The target was the PUA domain of ribosomal RNA large subunit methyltransferase I from Vibrio cholerae serotype O1.

Target sequence: TPAIYLVKGRDKSLRRKHPWVFSRGISKVEGTPKLGETVDVYSFEGKWLAKAAYSPHSQITARVWSFEQEPIDRDFF

Starting minibinder sequence: QSYRERELSDLLRMLRDFGRDAKTDPYAREDFVVLAKEGRLKFGLSSELAKEASANPSEANYKRIAAELLQ

Modelled complex:
């Protein structure tokens, strides 16, 4: 899954559950995500924050659709 | 709530927070401007209010935007 990394300190917005990631808030893009592709969003330090839909030609470059990484498997034994 | 209503709610919540922070945080000021433009493009915010709010990101202008968009 492609990834974006935020500028240092910009993870504050995602911790406030602001769902939009602005282009000037991104320090690095890993991979070549296309329009509408899911990206993982990481803090500058590499902490996973969210999954988002990527929009490479917009000032709102990613829109978060999940703040949860992946559900725990519900089948316990 | 519809997807559009949720998106409007998210827009307004972010405008509120950035408007409150705009005096002390240049990133909040810049993000507020992007959101005011989004309000005009997608939610029908008047061009005059969008321009005024962009010139002065603030909680007061957030409240004016909210009043117009929640009518």
């Amino acid at each position: 899954t492609p990834a974006i990394y935020l500028v240092k300190g910009r993870d504050k917005s995602l911790r406030r559950k602001h769902p939009w990631v602005f282009s000037r808030g991104i320090s690095k893009v890993e991979g070549t995500p296309k329009l509408g592709e899911t990206v993982d969003v990481y803090s500058f330090e590499g902490k996973w924050l969210a999954k988002a839909a990527y929009s490479p030609h917009s000032q709102i470059t990613a829109r978060v659709w999940s703040f949860e990484q992946e559900p725990i498997d519900r089948d316990f034994f | 709530q519809s997807y559009r209503e949720r998106e409007l709610s998210d827009l307004l919540r972010m405008l509120r927070d950035f408007g409150r922070d705009a005096k002390t945080d240049p990133y909040a000021r810049e993000d507020f401007v992007v959101l005011a433009k989004e309000g005009r493009l997608k939610f029908g915010l008047s061009s005059e209010l969008a321009k005024e709010a962009s010139a002065n990101p603030s909680e007061a202008n957030y409240k004016r935007i909210a009043a117009e968009l929640l009518q």

All structures and effects on binding were computed rather than measured, and reflect a structure prediction model's assessment of the interface.

Design 1 combined L11I, R13G and L35D. In the starting binder, L11 in helix 1 lay against target W20, R13 hydrogen-bonded to the backbone of target R16 and K17, and L35 in helix 2 touched target W20 and F22. The design scored far below its parent and was discarded. It could not be placed reliably on the target. A carboxylate beside aromatic rings and a flexible glycine within a helix were both plausible liabilities, but the edits could not be judged separately.

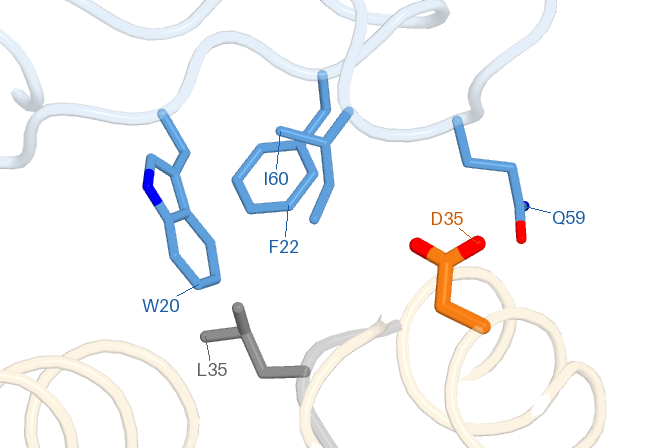
L35D is laid onto the parent's pose near target W20, F22, Q59 and I60, with the old side chain gray, the new one orange and target residues blue. Each close-up shows one of several predicted models, with close polar atoms joined by dashes; the description keeps to bonds found in a majority of the models.

Design 2 made the edit M14L in helix 1, where the methionine had rested against target H18, P19 and W20. This was predicted to be damaging, and M14 was retained. No dependable pose emerged, although a shorter, branched leucine may have fitted this surface less well than flexible methionine.

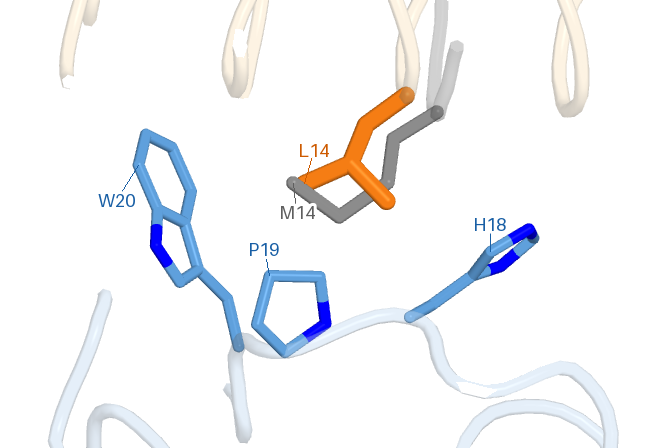
M14L is shown with target H18, P19 and W20.

In design 3, D31W replaced a helix 2 aspartate that formed a salt bridge with target R10 and touched target F22. The edit was expected to hurt and was dropped. The binding mode was uncertain; loss of the charge pair, the bulk of the indole, or both could have been responsible.

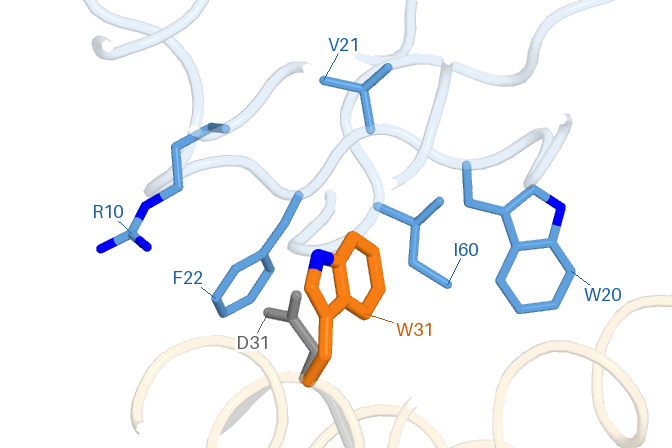
D31W is shown with target R10, W20, V21, F22 and I60.

Design 4 introduced D17L in helix 1. The aspartate had sat against target R16 and H18, making a salt bridge to the former and a hydrogen bond to the latter. Leucine was predicted to be highly damaging and was not kept. The model settled on no clear pose, possibly because a hydrocarbon side chain could supply neither polar interaction.

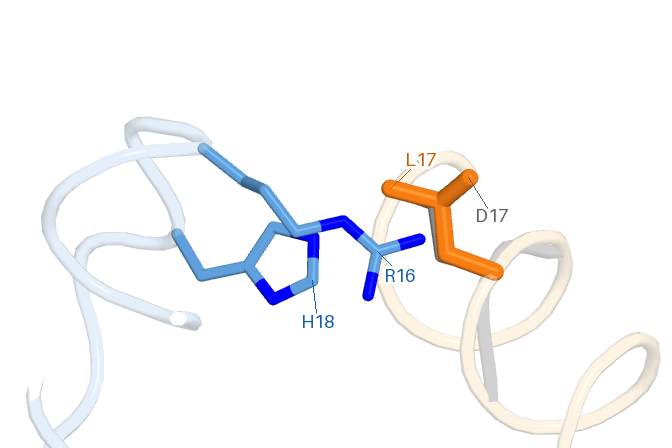
D17L is laid onto the parent's pose beside target R16 and H18.

Design 5 carried R13D, reversing the charge of the binder residue that hydrogen-bonded to the backbone of target R16 and K17. It scored below the parent, which remained the starting sequence. No trustworthy contacts could be assigned, but aspartate lacks both the reach of arginine and its ability to donate hydrogen bonds to backbone carbonyls, which may explain the result.

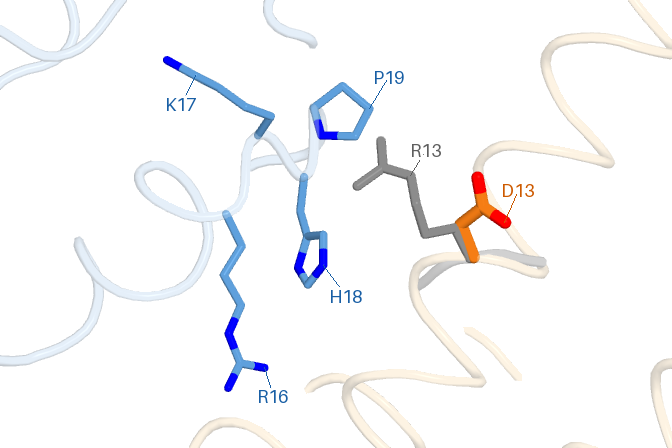
R13D is shown with target R16, K17, H18 and P19.

In design 6, D10T altered a helix 1 residue that leaned on target P19. The edit was predicted to be strongly advantageous, and this design became the parent. Binder T10 touched target W20 as well as P19, while binder M14 exchanged its contact with target P19 for one with F22. A small, uncharged side chain bearing a methyl group probably suited the proline and indole rings better than a carboxylate, which is costly to withdraw from water.

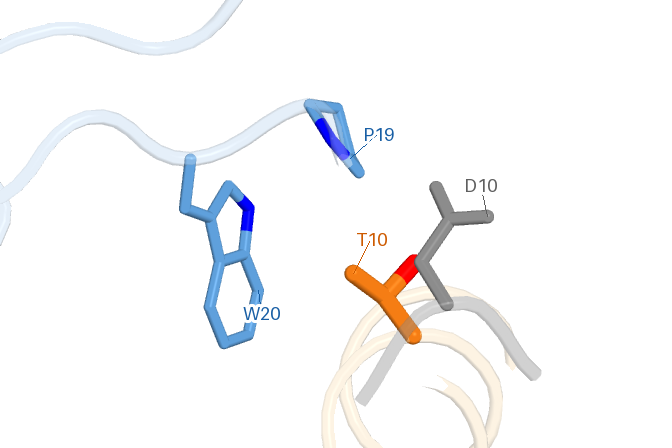
D10T is shown with target P19 and W20.

Design 7 added D31N, at the binder aspartate that paired with target R10 and bordered target F22. It scored far below the new parent and was set aside. The complex could not be modelled with confidence. Because asparagine is close to aspartate in size, the result suggested that the negative charge mattered here.

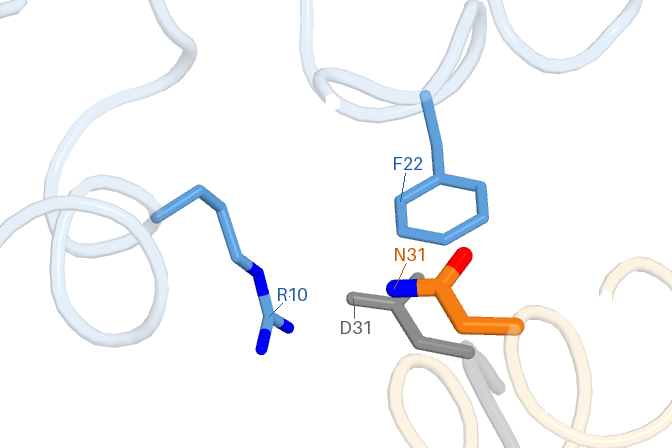
D31N is shown with target R10 and F22.

Design 8 made the edit Y3P near the start of helix 1, where the tyrosine had no persistent contact with the target. The change was expected to help and was carried forward with D10T. Proline made no lasting contact either. Relative to the parent, binder E7 gained packing against target W20, and binder E30 lost its salt bridge to target R24. These shifts did not clearly explain the gain; proline is often accommodated in the first turn of a helix and may have acted indirectly.

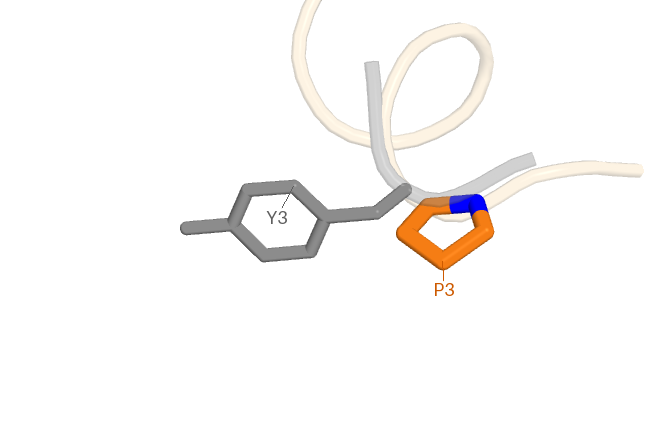
Y3P is shown with no target residue near enough to be drawn.

Design 9 applied D31N to the parent containing P3, again replacing the aspartate next to target R10 and F22. The edit was predicted to be severely damaging, so D31 stayed. Binder N31 still touched target F22 but had no salt bridge to R10. Binder D25, in the loop between helices 1 and 2, switched from target K12 to R10, and binder Y27 gained contacts with target R24 and G25. Binder D21 also lost its pairing with target K12, and binder F18 its contact with target H18. Removing this charge thus appeared to disturb a wider network of interactions.

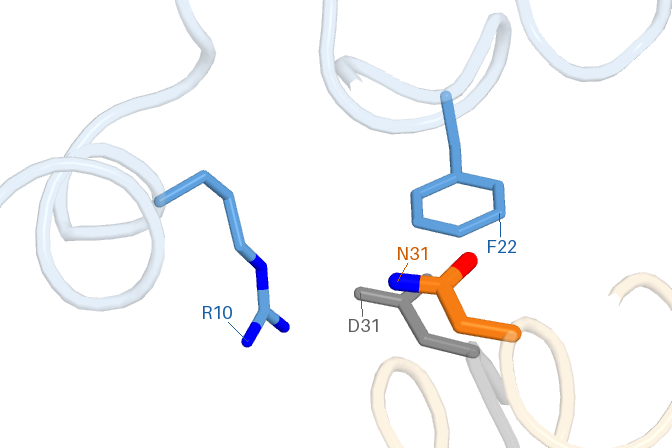
D31N is shown beside target R10 and F22.

In design 10, Y27P replaced a helix 2 tyrosine that hydrogen-bonded to the backbone of target K8 and lay along target G9 and R10. The design scored far below the parent and was not retained. Proline kept only the contact with R10. New salt bridges from binder E30 to target R24 and from binder E38 to target R63 apparently could not make up for the tyrosine's hydrogen bond and broad contact with this target loop.

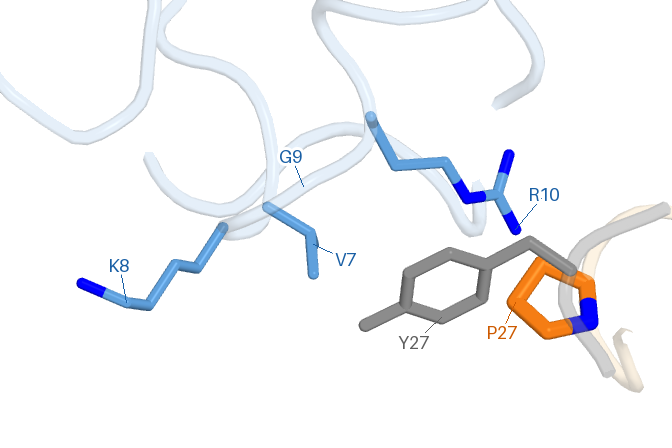
Y27P is shown with target V7, K8, G9 and R10.

Design 11 introduced R13L, at the binder arginine that in this parent hydrogen-bonded to the backbone of target K17. This was expected to hurt considerably, and arginine was kept. Leucine only grazed target H18. Binder E7 and D25 lost their salt bridges to target R63 and K12, respectively, and binder F18 traded target H18 for S13. Binder E30 met target R24, while binder R20 came near the like-charged target R16. As with aspartate at this position, the likely cost was the backbone hydrogen bond, which may have held helix 1 in register.

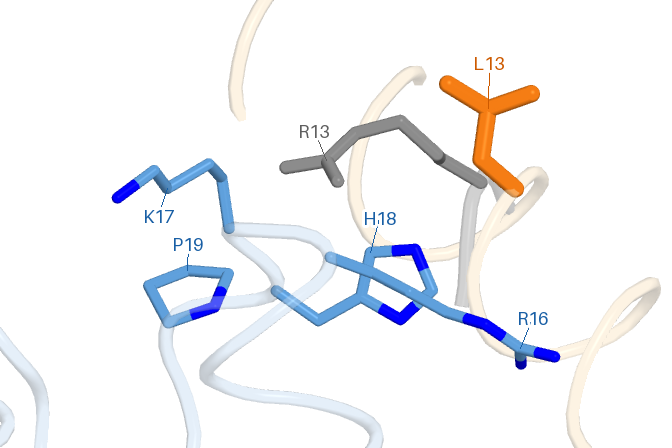
R13L is shown with target R16, K17, H18 and P19.

Design 12 carried E38D in helix 2, where the glutamate had rested on target I60. The edit was predicted to be highly damaging and was discarded. Aspartate made only marginal contact with I60, and no other contacts changed. Since the charge was conserved, the shorter reach of the side chain was the most likely cause.

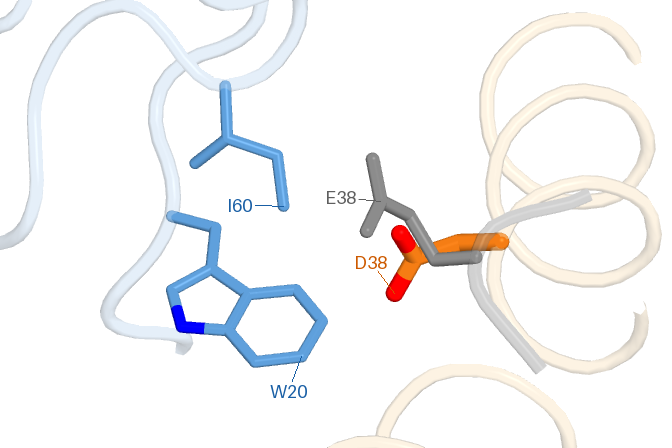
E38D is shown with target W20 and I60.

In design 13, Y27R replaced the binder tyrosine that engaged the backbone of target K8 and covered G9 and R10. It scored far below the parent, and Y27 remained. The arginine still touched target R10 but placed a positive charge beside it, and the backbone hydrogen bond was absent. Binder D21 and D25 lost their salt bridges to target K12, although binder E30 and E38 gained ones to target R24 and R63, respectively. Together with Y27P, this pointed to a specific fit of the tyrosine, with repulsion a possible added penalty here.

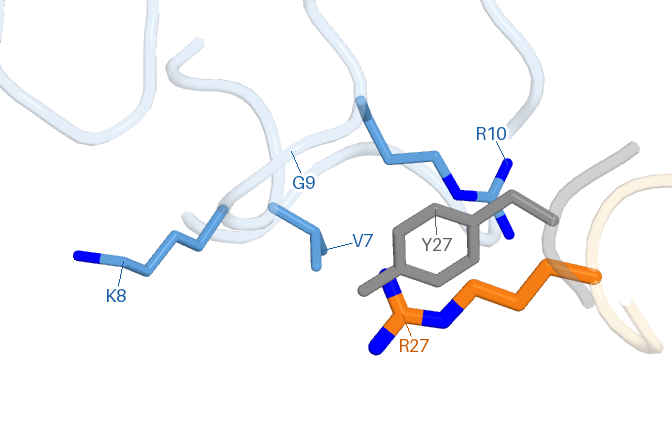
Y27R is shown with target V7, K8, G9 and R10.

Design 14 combined P3Y, D31N and E38Y. In the parent, P3 had no stable target contact, D31 paired with target R10 and touched F22, and E38 lay against target I60. The combination was expected to hurt greatly, and none of it was kept. Binder Y3 stayed out of the interface, N31 retained only target F22, and Y38 contacted target W20 and I60 while hydrogen-bonding to R63. Elsewhere, binder D25 lost its salt bridge to target K12 and binder Y27 its hydrogen bond to target K8, whereas binder E30 paired with target R24 and binder K42 was no longer near target R63. D31N had been severely damaging alone in the predictions and could have accounted for the decline, leaving the value of Y38 unresolved.

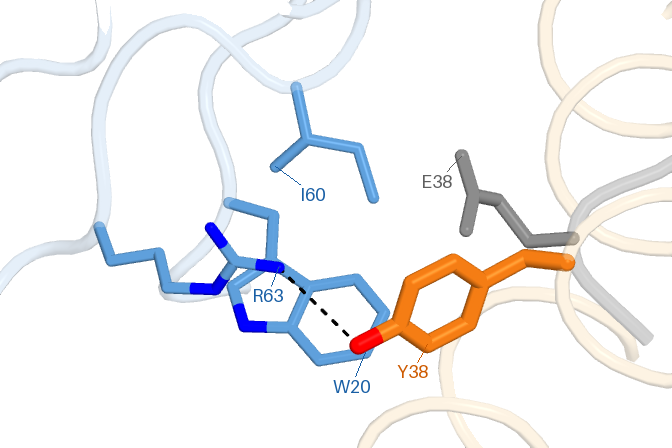
E38Y is shown with target W20, I60 and R63.

Design 15 brought together P26S, E38H and G39A, all in helix 2. Of the original residues, only E38 consistently touched the target, at I60. The design scored above the parent and replaced it. Binder H38 lay against both target W20 and I60, and binder K42 was no longer close to the like-charged target R63. Binder S26 and A39 made no steady target contacts. The imidazole ring may have covered the nonpolar patch more fully, and alanine in place of glycine may have stabilized the helix, but no single edit could be credited.

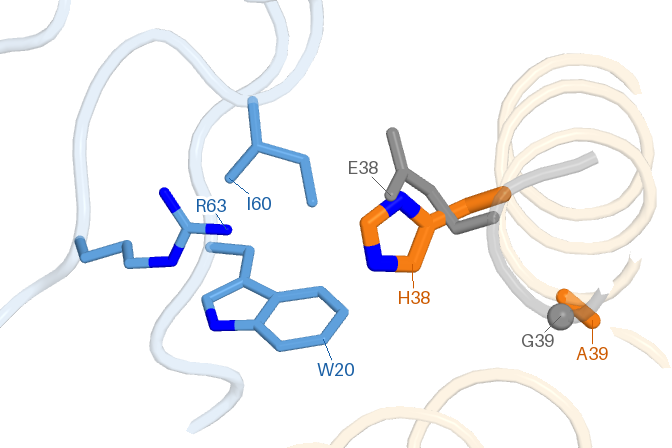
E38H and G39A are shown with target W20, I60 and R63.

In design 16, T10M changed the binder threonine that sat against target P19 and W20. Methionine was predicted to be strongly damaging and was not adopted. It touched the same target residues, but binder M14 and F18 both lost contact with target F22, and binder E7 lost its salt bridge to target R63. The longer side chain may have displaced helix 1, suggesting that small size mattered at this position as well as lack of charge.

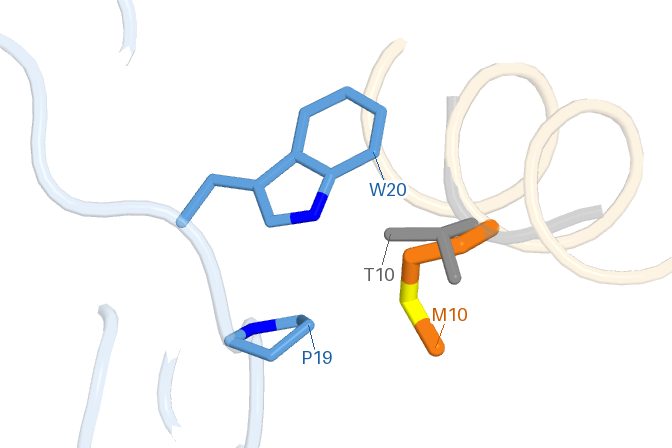
T10M is shown with target P19 and W20.

Design 17 combined L11H, D17M and D21T along helix 1. Binder L11 had touched target W20, D17 had engaged target R16 and H18, and D21 had formed salt bridges with target K12 and R16. The design scored far below the parent and was dropped. No reliable pose was obtained. Removing both acidic partners of target R16 was a plausible cause, consistent with D17L, although the more polar histidine beside target W20 could also have contributed.

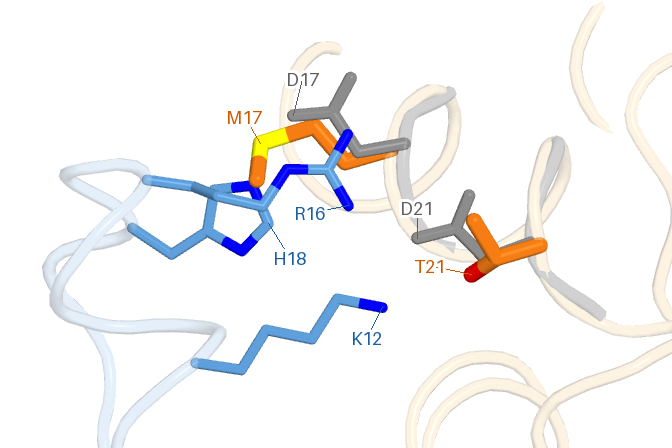
D17M and D21T are laid onto the parent's pose beside target K12, R16 and H18.

Design 18 made the edit F18R in helix 1, where the phenylalanine had nestled against target H18 and F22. It was expected to hurt substantially, and the parent was kept. The arginine hydrogen-bonded to target S13 and H18 but no longer touched F22. Binder D17 lost its packing against target R16, and binder D21 and D25 lost their salt bridges to target K12. The new hydrogen bonds probably could not offset the loss of aromatic packing and the addition of positive charge near a basic surface.

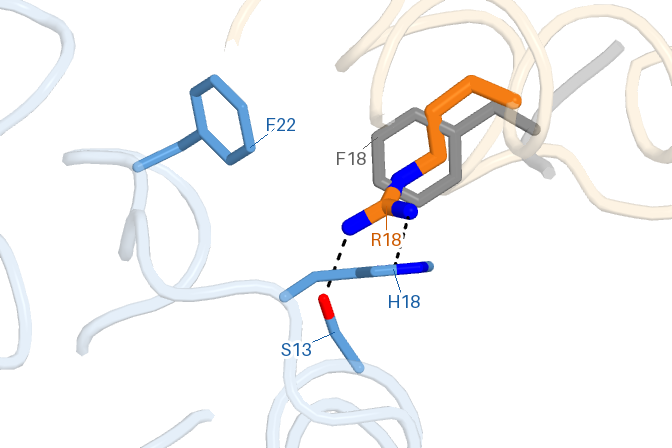
F18R is shown with target S13, H18 and F22.

The best design overall was design 15, which carried Y3P, D10T, P26S, E38H and G39A. It scored far above the starting binder, and its interface was predicted with confidence.

Final sequence: QSPRERELSTLLRMLRDFGRDAKTDSYAREDFVVLAKHARLKFGLSSELAKEASANPSEANYKRIAAELLQ

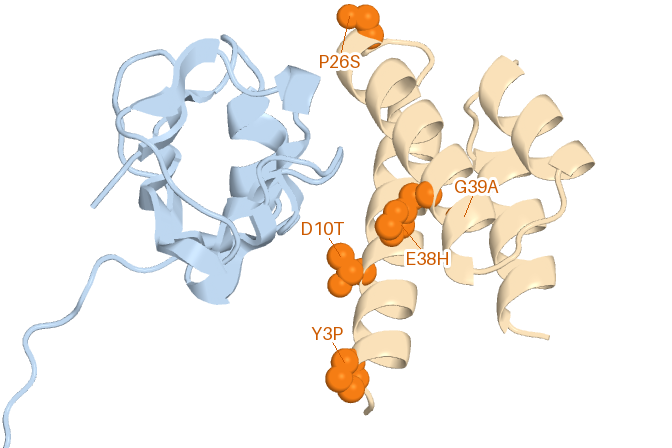
The whole final complex is shown with the target pale blue, the binder pale orange and the side chains that differ from the start as orange spheres.

Taken together, the predictions favored a binder that covered target P19, W20, F22 and I60 with well-fitted, largely nonpolar side chains. Helix 1 supplied a small, neutral T10, L11, a flexible M14 and an aromatic F18, while helix 2 supplied V34, L35 and a residue at position 38 long enough to reach target I60, histidine in the best design. Around this patch they favored acids facing the target's basic residues: binder D17 against target R16 and H18, D21 against target K12 and R16, D25 against target K12 and, with the most direct support, D31 against target R10. Binder R13 and Y27 were preferred where they hydrogen-bonded to the backbone of target loops, and proline was preferred to tyrosine at binder position 3, outside the interface. In the binder, the predictions argued against neutralizing D17 or D31, replacing R13 or Y27, placing arginine at position 18, exchanging M14 for leucine, putting a charged or long side chain at position 10, and shortening residue 38 to aspartate.